# A minibinder against NADH-quinone oxidoreductase subunit E

The starting design is an 88-residue helical minibinder that rests its third and fourth helices against NADH-quinone oxidoreductase subunit E from Pseudomonadota. All structures and binding effects here are computed; none are measured.

Target sequence: MSTLLSKEIKLEIDHWIKKYPKDKAQSALLPALHIIQNHSQYNYITKQDMRELAAYLDIPEVSVEAVATFYSMYNLKKTGVNQIGVCTNISCMLRGSEQIMEHIEKKLKINVNQTTSDGNFTLKEVECLGACVGAPMLHINDQYYENLTLTKVDNLLEEFKKNHANK

Starting design: SEELRERYVEIKRLAAELARKGGSASEEELRELMNLMEELFYEAVEEGDQEFIFLVFELLFEFVLRYPGNEEFEERFLEVYEAFLESQ

Co-folded model of the target and the binder:
Amino acid sequence: MSTLLSKEIKLEIDHWIKKYPKDKAQSALLPALHIIQNHSQYNYITKQDMRELAAYLDIPEVSVEAVATFYSMYNLKKTGVNQIGVCTNISCMLRGSEQIMEHIEKKLKINVNQTTSDGNFTLKEVECLGACVGAPMLHINDQYYENLTLTKVDNLLEEFKKNHANK
Amino acid sequence: SEELRERYVEIKRLAAELARKGGSASEEELRELMNLMEELFYEAVEEGDQEFIFLVFELLFEFVLRYPGNEEFEERFLEVYEAFLESQ
Repeated sequence: MSTLLSKEIKLEIDHWIKKYPKDKAQSALLPALHIIQNHSQYNYITKQDMRELAAYLDIPEVSVEAVATFYSMYNLKKTGVNQIGVCTNISCMLRGSEQIMEHIEKKLKINVNQTTSDGNFTLKEVECLGACVGAPMLHINDQYYENLTLTKVDNLLEEFKKNHANK
Repeated sequence: SEELRERYVEIKRLAAELARKGGSASEEELRELMNLMEELFYEAVEEGDQEFIFLVFELLFEFVLRYPGNEEFEERFLEVYEAFLESQ
């Protein structure tokens, strides 16, 4: 049995389901997938999770899978405990995001879309649509960090590496 | 369009300013930000740029999740979500 039925996960999903008419259960799909992904050990959604969510929302499994595969915010395979997203739009690159990305790649010894061998970090490109007011910027999981320097990046990586070791 | 993308920049800047206001932004300020995000979303749908529609939708979704229990924002998000699904 998957962890979808944990009391905490169920309560969070039910919050969204209860706010809508019965014919709007599908509207809880995006929040529900987000909740499942965030509670998972490896920050991704399994096929079993999709089956259980489909049954829970009373919608076809293929509909859940279509949403989960379409939106880039959902991971369908194991990712690192910490996901780092660096903005690489041209405006962000002009403000030094390329140097930030190259530094992280060198420090972690991985390329974009790869996960470190210890499972600690996954590195991704993200878009901020040329809207890099706080560039260079990155996010780690759901936290955003702006006006980055190479030193600030190193400190963040070390902080999140320690958090992984404690778990 | 570049006009809509410039508004996206402004909205993200405003969100950062509200986050820095020490403690919390007022409910009125948060509601104004929600209004701006919704307005931008519907204009993006009219333009039909799927990548941009998705980015604005995600911005709005992340905003709503940051203020859990705000009944108004959650209800407004669901209307946006239904419109987003129809735009697919």

On helix 3, Phe54, Phe57, Glu58, Phe61 and Leu65 cover a largely hydrophobic surface formed by target Trp16, Leu30, Pro31, His34, Tyr71 and Met73. Helix 4 adds nonpolar contacts and salt bridges to target Lys19 and Lys24.

Each mutant is built on the current lead, the best design so far, and compared with it. Residues belong to the binder unless marked as the target's.

## Helix 3 and its neighbors

Glu58Phe replaces a helix 3 glutamate lying against target Met73. When it is modeled, the stability of the complex is essentially unaffected, and the starting design remains the lead. The ring meets the same methionine, and a new salt bridge from Arg66 to target Asp142 brings no net gain.

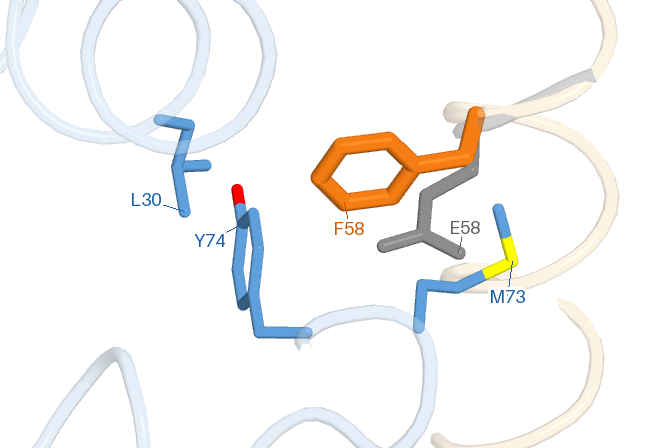
Glu58Phe beside target Leu30, Met73 and Tyr74, with the old side chain in gray, the new one in orange and target residues in blue. These views use one predicted model apiece and draw its polar contacts as dashes; the text follows the consensus of the predictions, so the two can differ.

Lys12Asn+Phe61Tyr+Leu78Met alters three helices. Lys12 on helix 1 grazes target Cys128, Phe61 sits among target Leu30, Pro31, His34 and Met73, and Leu78 on helix 4 meets target Tyr20. With these substitutions, predicted binding appears diminished, and they are dropped. No reliable pose emerges. Burying a hydroxyl at position 61 may be costly, but no substitution can be singled out.

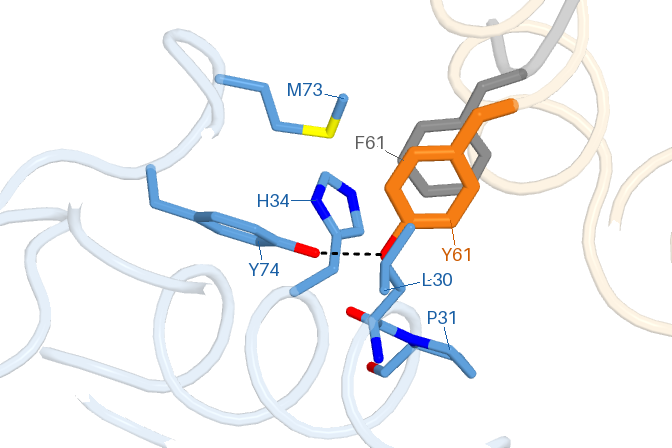
Phe61Tyr with target Leu30, Pro31, His34, Met73 and Tyr74.

Phe54Ile removes a helix 3 ring that leans on target Tyr71. Under this substitution, predicted affinity goes up sharply, and the mutant becomes the current lead. Ile54 meets target Phe70 instead, and helix 1 engages: Lys12 and Arg13 reach target Tyr144, and Ala16 reaches target Asp142. The smaller side chain probably lets the binder settle across a wider surface.

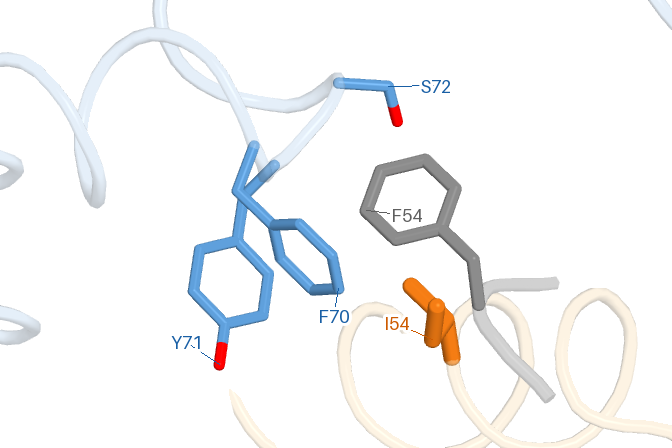
Phe54Ile with target Phe70, Tyr71 and Ser72.

Phe52Met changes a helix 3 residue that rests on target Leu129 in the current lead. Introducing it is expected to lower binding, so Phe52 stays. Methionine finds no lasting partner, although Phe61 gains target His34. A flexible chain seems to cover the target's loop leucine less well than a flat ring.

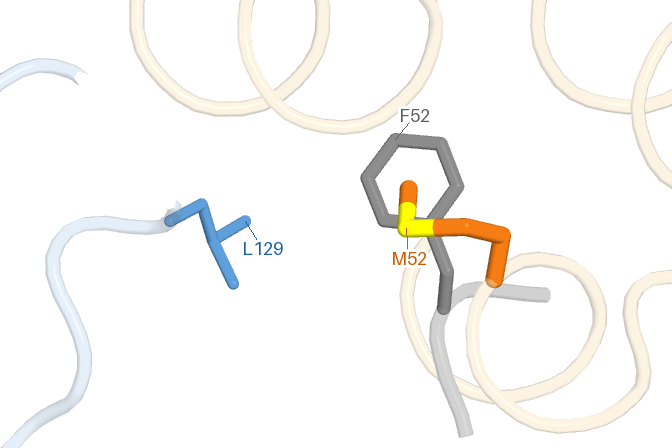
Phe52Met with target Leu129.

Glu51Pro+Phe57Trp+Glu74Lys spans helices 3 and 4. Glu51 lies near the like-charged target Glu127, and Phe57 touches target Leu30 and Tyr71. Glu74 lies against target Trp16, hydrogen-bonds to target His15 and forms a salt bridge with target Lys19. When the set is modeled, the complex is strongly destabilized, and the lead stands. The binder cannot be placed with confidence. Charge reversal beside target Lys19 is a plausible cause, though proline or the bulkier ring could contribute.

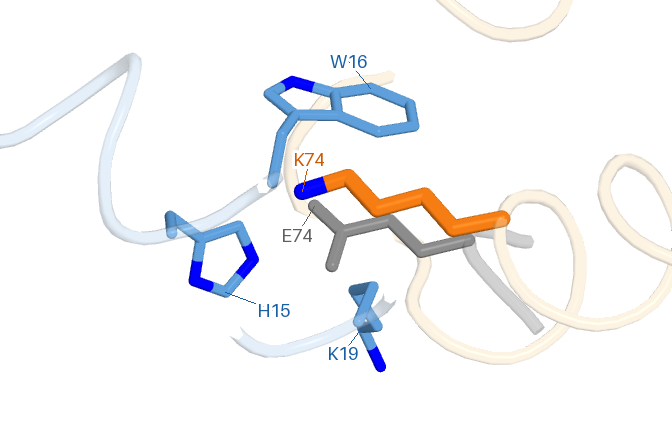
Glu74Lys with target His15, Trp16 and Lys19.

Glu58Asp shortens a side chain that, in the current lead, touches target Tyr71 and Met73 and hydrogen-bonds to both the backbone and side chain of target Ser72. In its presence, predicted binding appears diminished, and Glu58 is kept. Aspartate holds only target Met73, while Arg13 and Ala16 lose target Tyr144 and Asp142. The charge is the same, so reach is the likely problem.

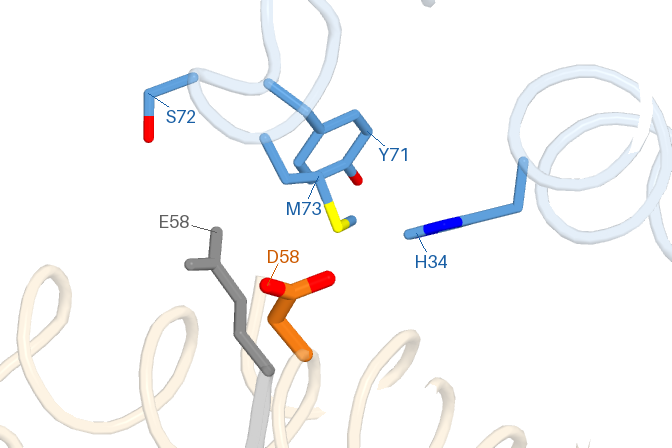
Glu58Asp with target His34, Tyr71, Ser72 and Met73.

Phe52Trp enlarges the ring that sits on target Leu129. Under this substitution, computed affinity goes down, and the lead is unchanged. Tryptophan makes no stable contact, Phe57 loses target Tyr71, and Glu62 loses target Met73. Together with the methionine result, this suggests that the site favors phenylalanine's particular size and shape.

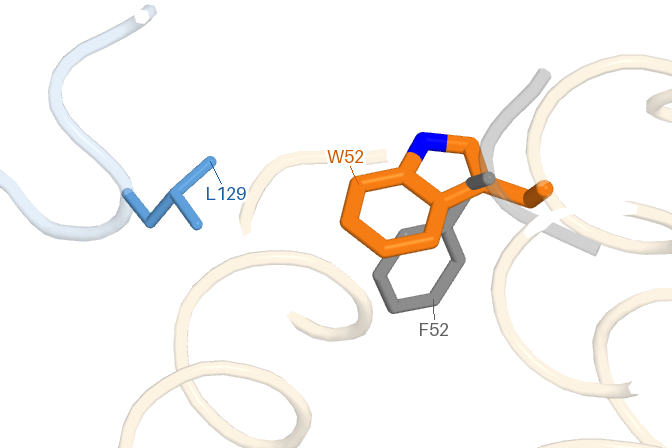
Phe52Trp with target Leu129.

Ile54Leu moves the branch point of the side chain touching target Phe70. Introducing it is predicted to raise binding, and this mutant becomes the current lead. Leu54 contacts both target Phe70 and Tyr71. Phe84 also gains target Phe70, and Leu78 gains target Trp16 and Ser27. Leucine apparently spans the two rings without phenylalanine's bulk.

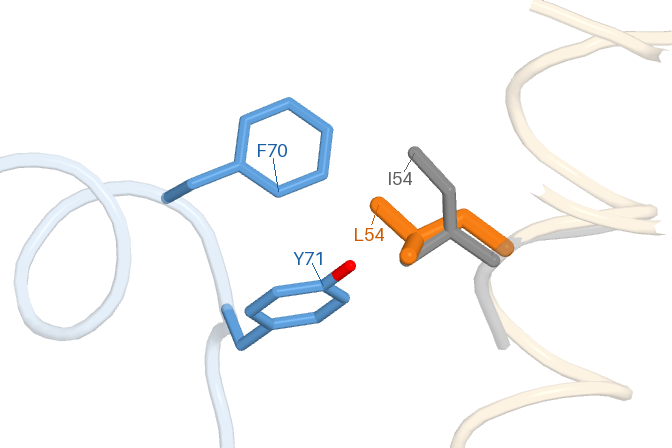
Ile54Leu with target Phe70 and Tyr71.

## The target's Ser72 loop and the surrounding rim

Glu58Trp puts a large aromatic in place of the glutamate that lies along target Tyr71 to Met73 and bonds to target Ser72. When it is modeled, the complex is greatly destabilized, so Glu58 stays. Tryptophan contacts target His34, Met73 and Tyr74, but the hydrogen bonds vanish and Phe57 loses target Tyr71. New nonpolar contact seems a poor trade for those bonds.

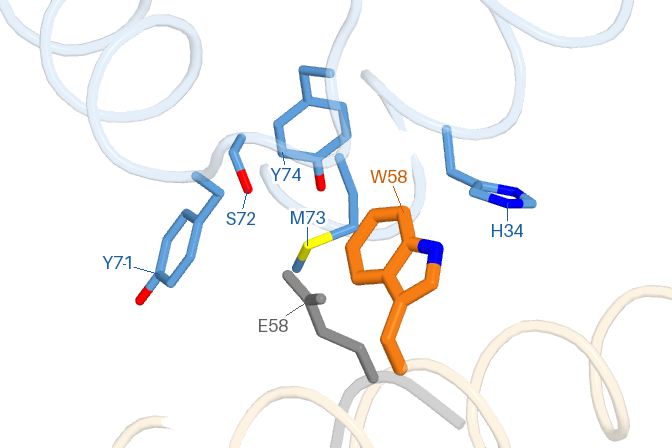
Glu58Trp with target His34, Tyr71, Ser72, Met73 and Tyr74.

Ala16Glu adds a charge where helix 1 touches target Asp142. In its presence, predicted binding appears about the same, and the lead keeps alanine. Glu16 only brushes the aspartate, and Arg66 loses its salt bridge to it, which suggests that this edge contributes little.

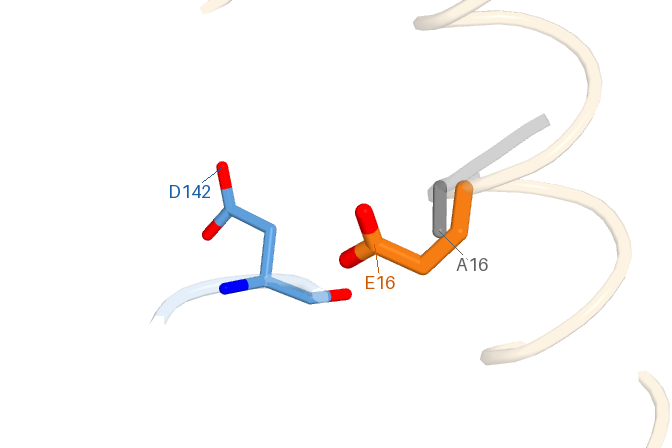
Ala16Glu with target Asp142.

Glu58Ile swaps the hydrogen-bonding partner of target Ser72 for a branched hydrocarbon. Under this substitution, predicted affinity goes down steeply, and the mutant is set aside. Ile58 touches only target Met73, and the binder shifts, separating Phe57 from target Tyr71. The glutamate's bonds probably help hold helix 3 in register.

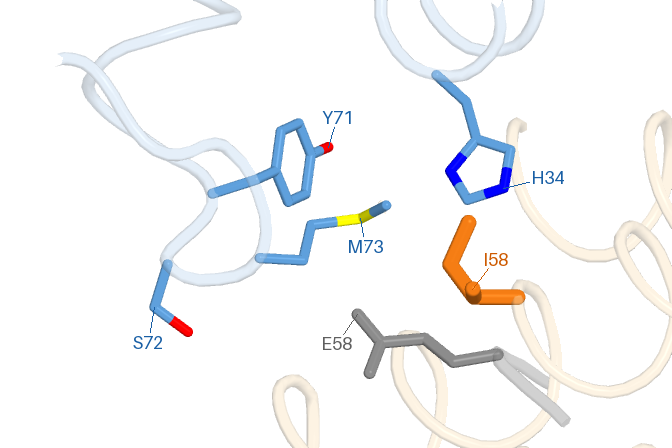
Glu58Ile with target His34, Tyr71, Ser72 and Met73.

Glu62Asp shortens a residue one turn along the helix that rests against target Met73. Introducing it is expected to lower binding, so Glu62 remains. Aspartate has no persistent contact, and Leu78 loses target Trp16 and Ser27. The shorter acid likely falls short of the surface.

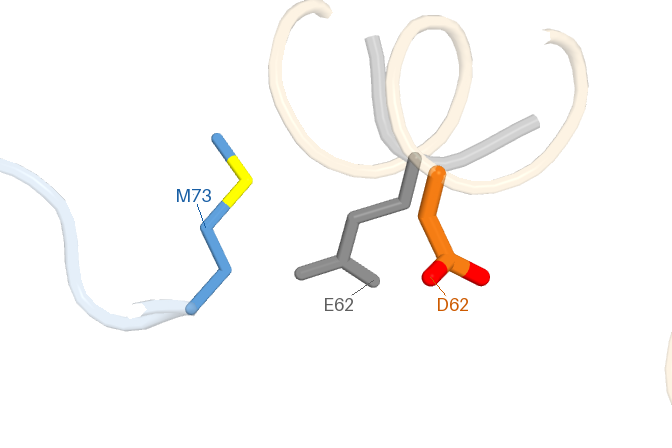
Glu62Asp with target Met73.

## Contacts across helices 1, 3 and 4

Glu74Tyr replaces the helix 4 acid that bonds to target His15 and pairs with target Lys19. When it is modeled, the complex is markedly destabilized, and the lead stands. Tyrosine still touches target Trp16 and Lys19 and hydrogen-bonds to the tryptophan's backbone, but that apparently cannot replace the salt bridge and the histidine bond.

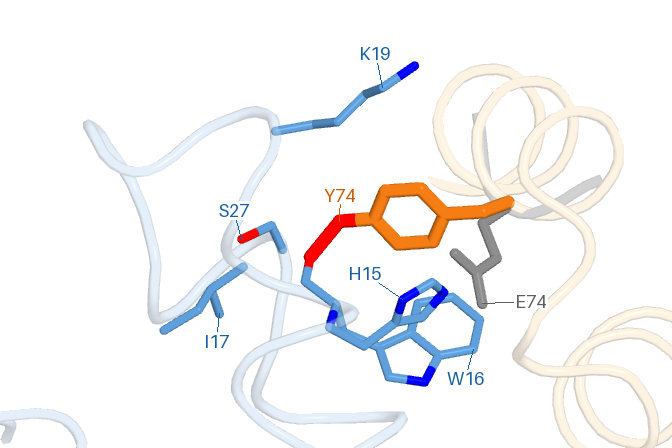
Glu74Tyr with target His15, Trp16, Ile17, Lys19 and Ser27.

Arg5Lys+Arg20Tyr+Glu58Phe changes two helix 1 arginines, which respectively touch target Leu129 and hydrogen-bond to target Gln143, along with the partner of target Ser72. With all three present, predicted binding appears much diminished, and none is kept. Lys5 pairs with target Glu127, Tyr20 has no steady partner, and Phe58 meets target Leu30, His34 and Tyr74 in a shifted pose. Glu58Phe is neutral in the starting design, where Glu58 lacks the bonds to target Ser72. It may cost more here because it removes them, though the arginine substitutions could also matter.

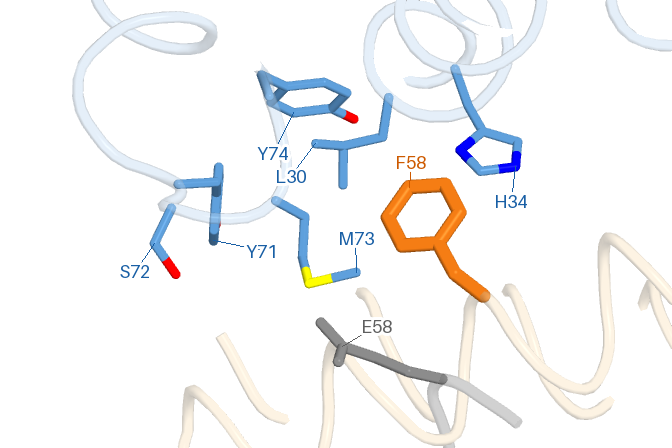
Glu58Phe with target Leu30, His34, Tyr71, Ser72, Met73 and Tyr74.

Lys12Ala+Leu65Met+Glu82Leu changes a lysine against target Tyr144, a leucine against target His34 and a helix 4 glutamate that now has no regular contact. Under these substitutions, predicted affinity goes up, and all three enter the current lead. Ala12 keeps target Tyr144, Met65 spans target Trp16, Pro31 and His34, and Leu82 skims target Gln26. Target His34 also gains a contact from Phe61 and a hydrogen bond from Glu62. Methionine's longer reach may help, but its share is not isolated.

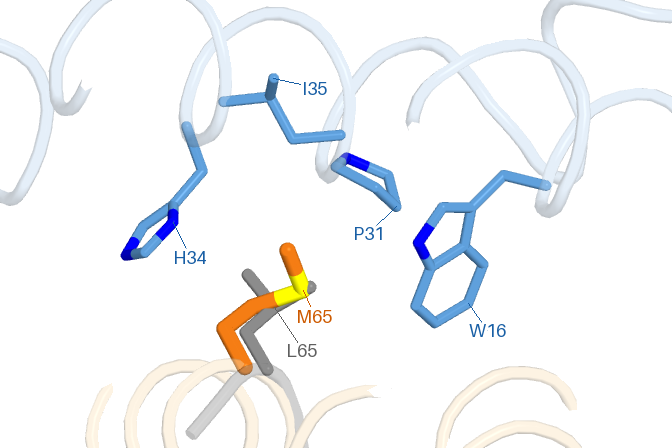
Leu65Met with target Trp16, Pro31, His34 and Ile35.

Val9Ala trims a helix 1 residue lying on target Leu129 and Ala131. Introducing it is predicted to leave binding largely intact, and the lead keeps valine. Alanine only grazes both partners, so close packing here seems dispensable.

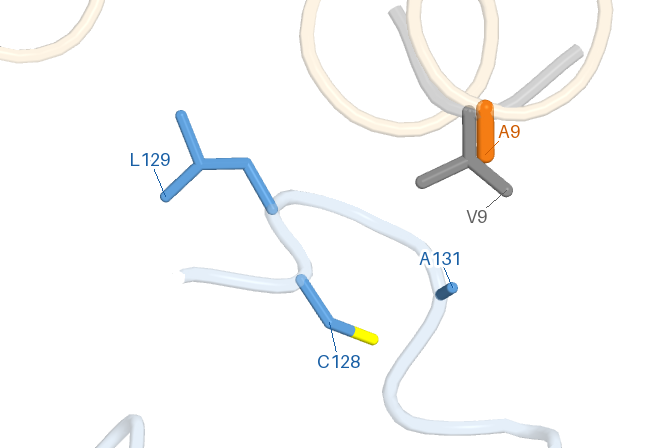
Val9Ala with target Cys128, Leu129 and Ala131.

Glu74Phe puts a nonpolar ring where the glutamate engages target His15, Trp16 and Lys19. When it is modeled, the complex is severely destabilized, and Glu74 stays. The ring touches target Trp16, Lys19 and Tyr20, while Phe77 and Leu78 lose the tryptophan. As with tyrosine, the missing carboxylate is the likely cause.

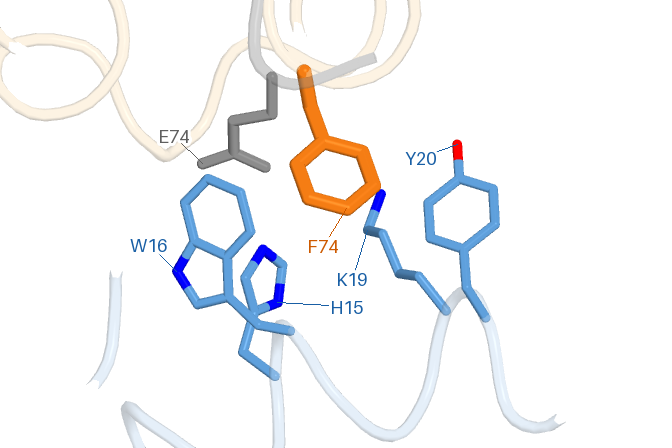
Glu74Phe with target His15, Trp16, Lys19 and Tyr20.

Glu58Lys+Glu62Arg+Leu78Arg places positive charges where the two glutamates bond to target Ser72 and His34, and where the leucine meets target Trp16, Lys19 and Ser27. In their presence, predicted binding appears greatly diminished, and the lead is unchanged. Lys58 touches target Met73 and bonds to the backbone of target Tyr71, Arg62 finds no lasting partner, and Arg78 moves to target Tyr20. Lost hydrogen bonds and lost packing around target Trp16 may both contribute.

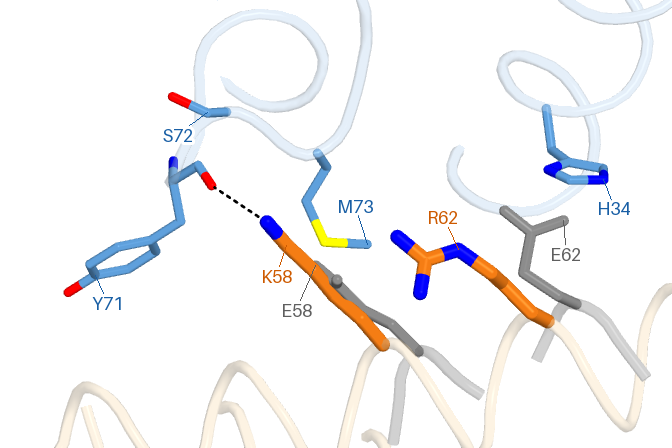
Glu58Lys and Glu62Arg with target His34, Tyr71, Ser72 and Met73.

## The whole interface

The best design overall carries Lys12Ala+Phe54Leu+Leu65Met+Glu82Leu. It is predicted to bind far better than the starting design, through a confidently modeled interface.

Final design: SEELRERYVEIARLAAELARKGGSASEEELRELMNLMEELFYEAVEEGDQEFILLVFELLFEFVMRYPGNEEFEERFLEVYLAFLESQ

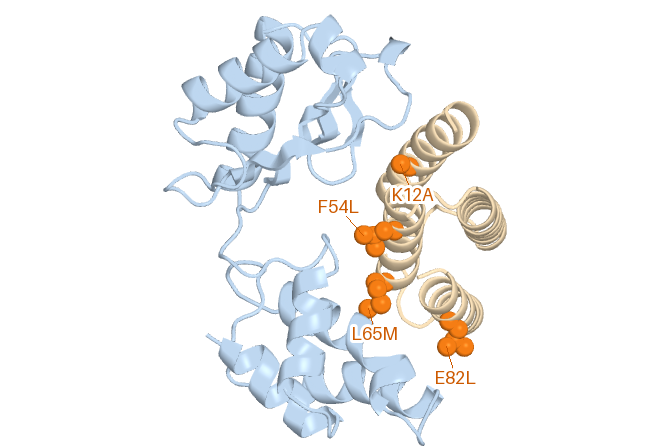
The final complex, with the target in pale blue, the binder in pale orange and side chains that differ from the start as orange spheres.

The predictions favor a hydrophobic helix 3 face with closely fitted side chains. Leucine at 54 suits target Phe70 and Tyr71 better than isoleucine or phenylalanine, and phenylalanine at 52 suits target Leu129 better than methionine or tryptophan. Phe57, Phe61 and Met65 cover the patch around target Leu30, Pro31 and His34, while Phe77 and Leu78 meet target Trp16, though none of these five positions is tested alone.

Glutamates supply the main polar contacts: Glu58 to target Ser72, Glu62 to target His34, and Glu74 to target His15 and Lys19. In this pose, the predictions argue against shortening 58 or 62, making 58 hydrophobic, or making 74 aromatic. Combinations that reverse these charges also fare badly. Positions 9 and 16 on helix 1 appear more tolerant.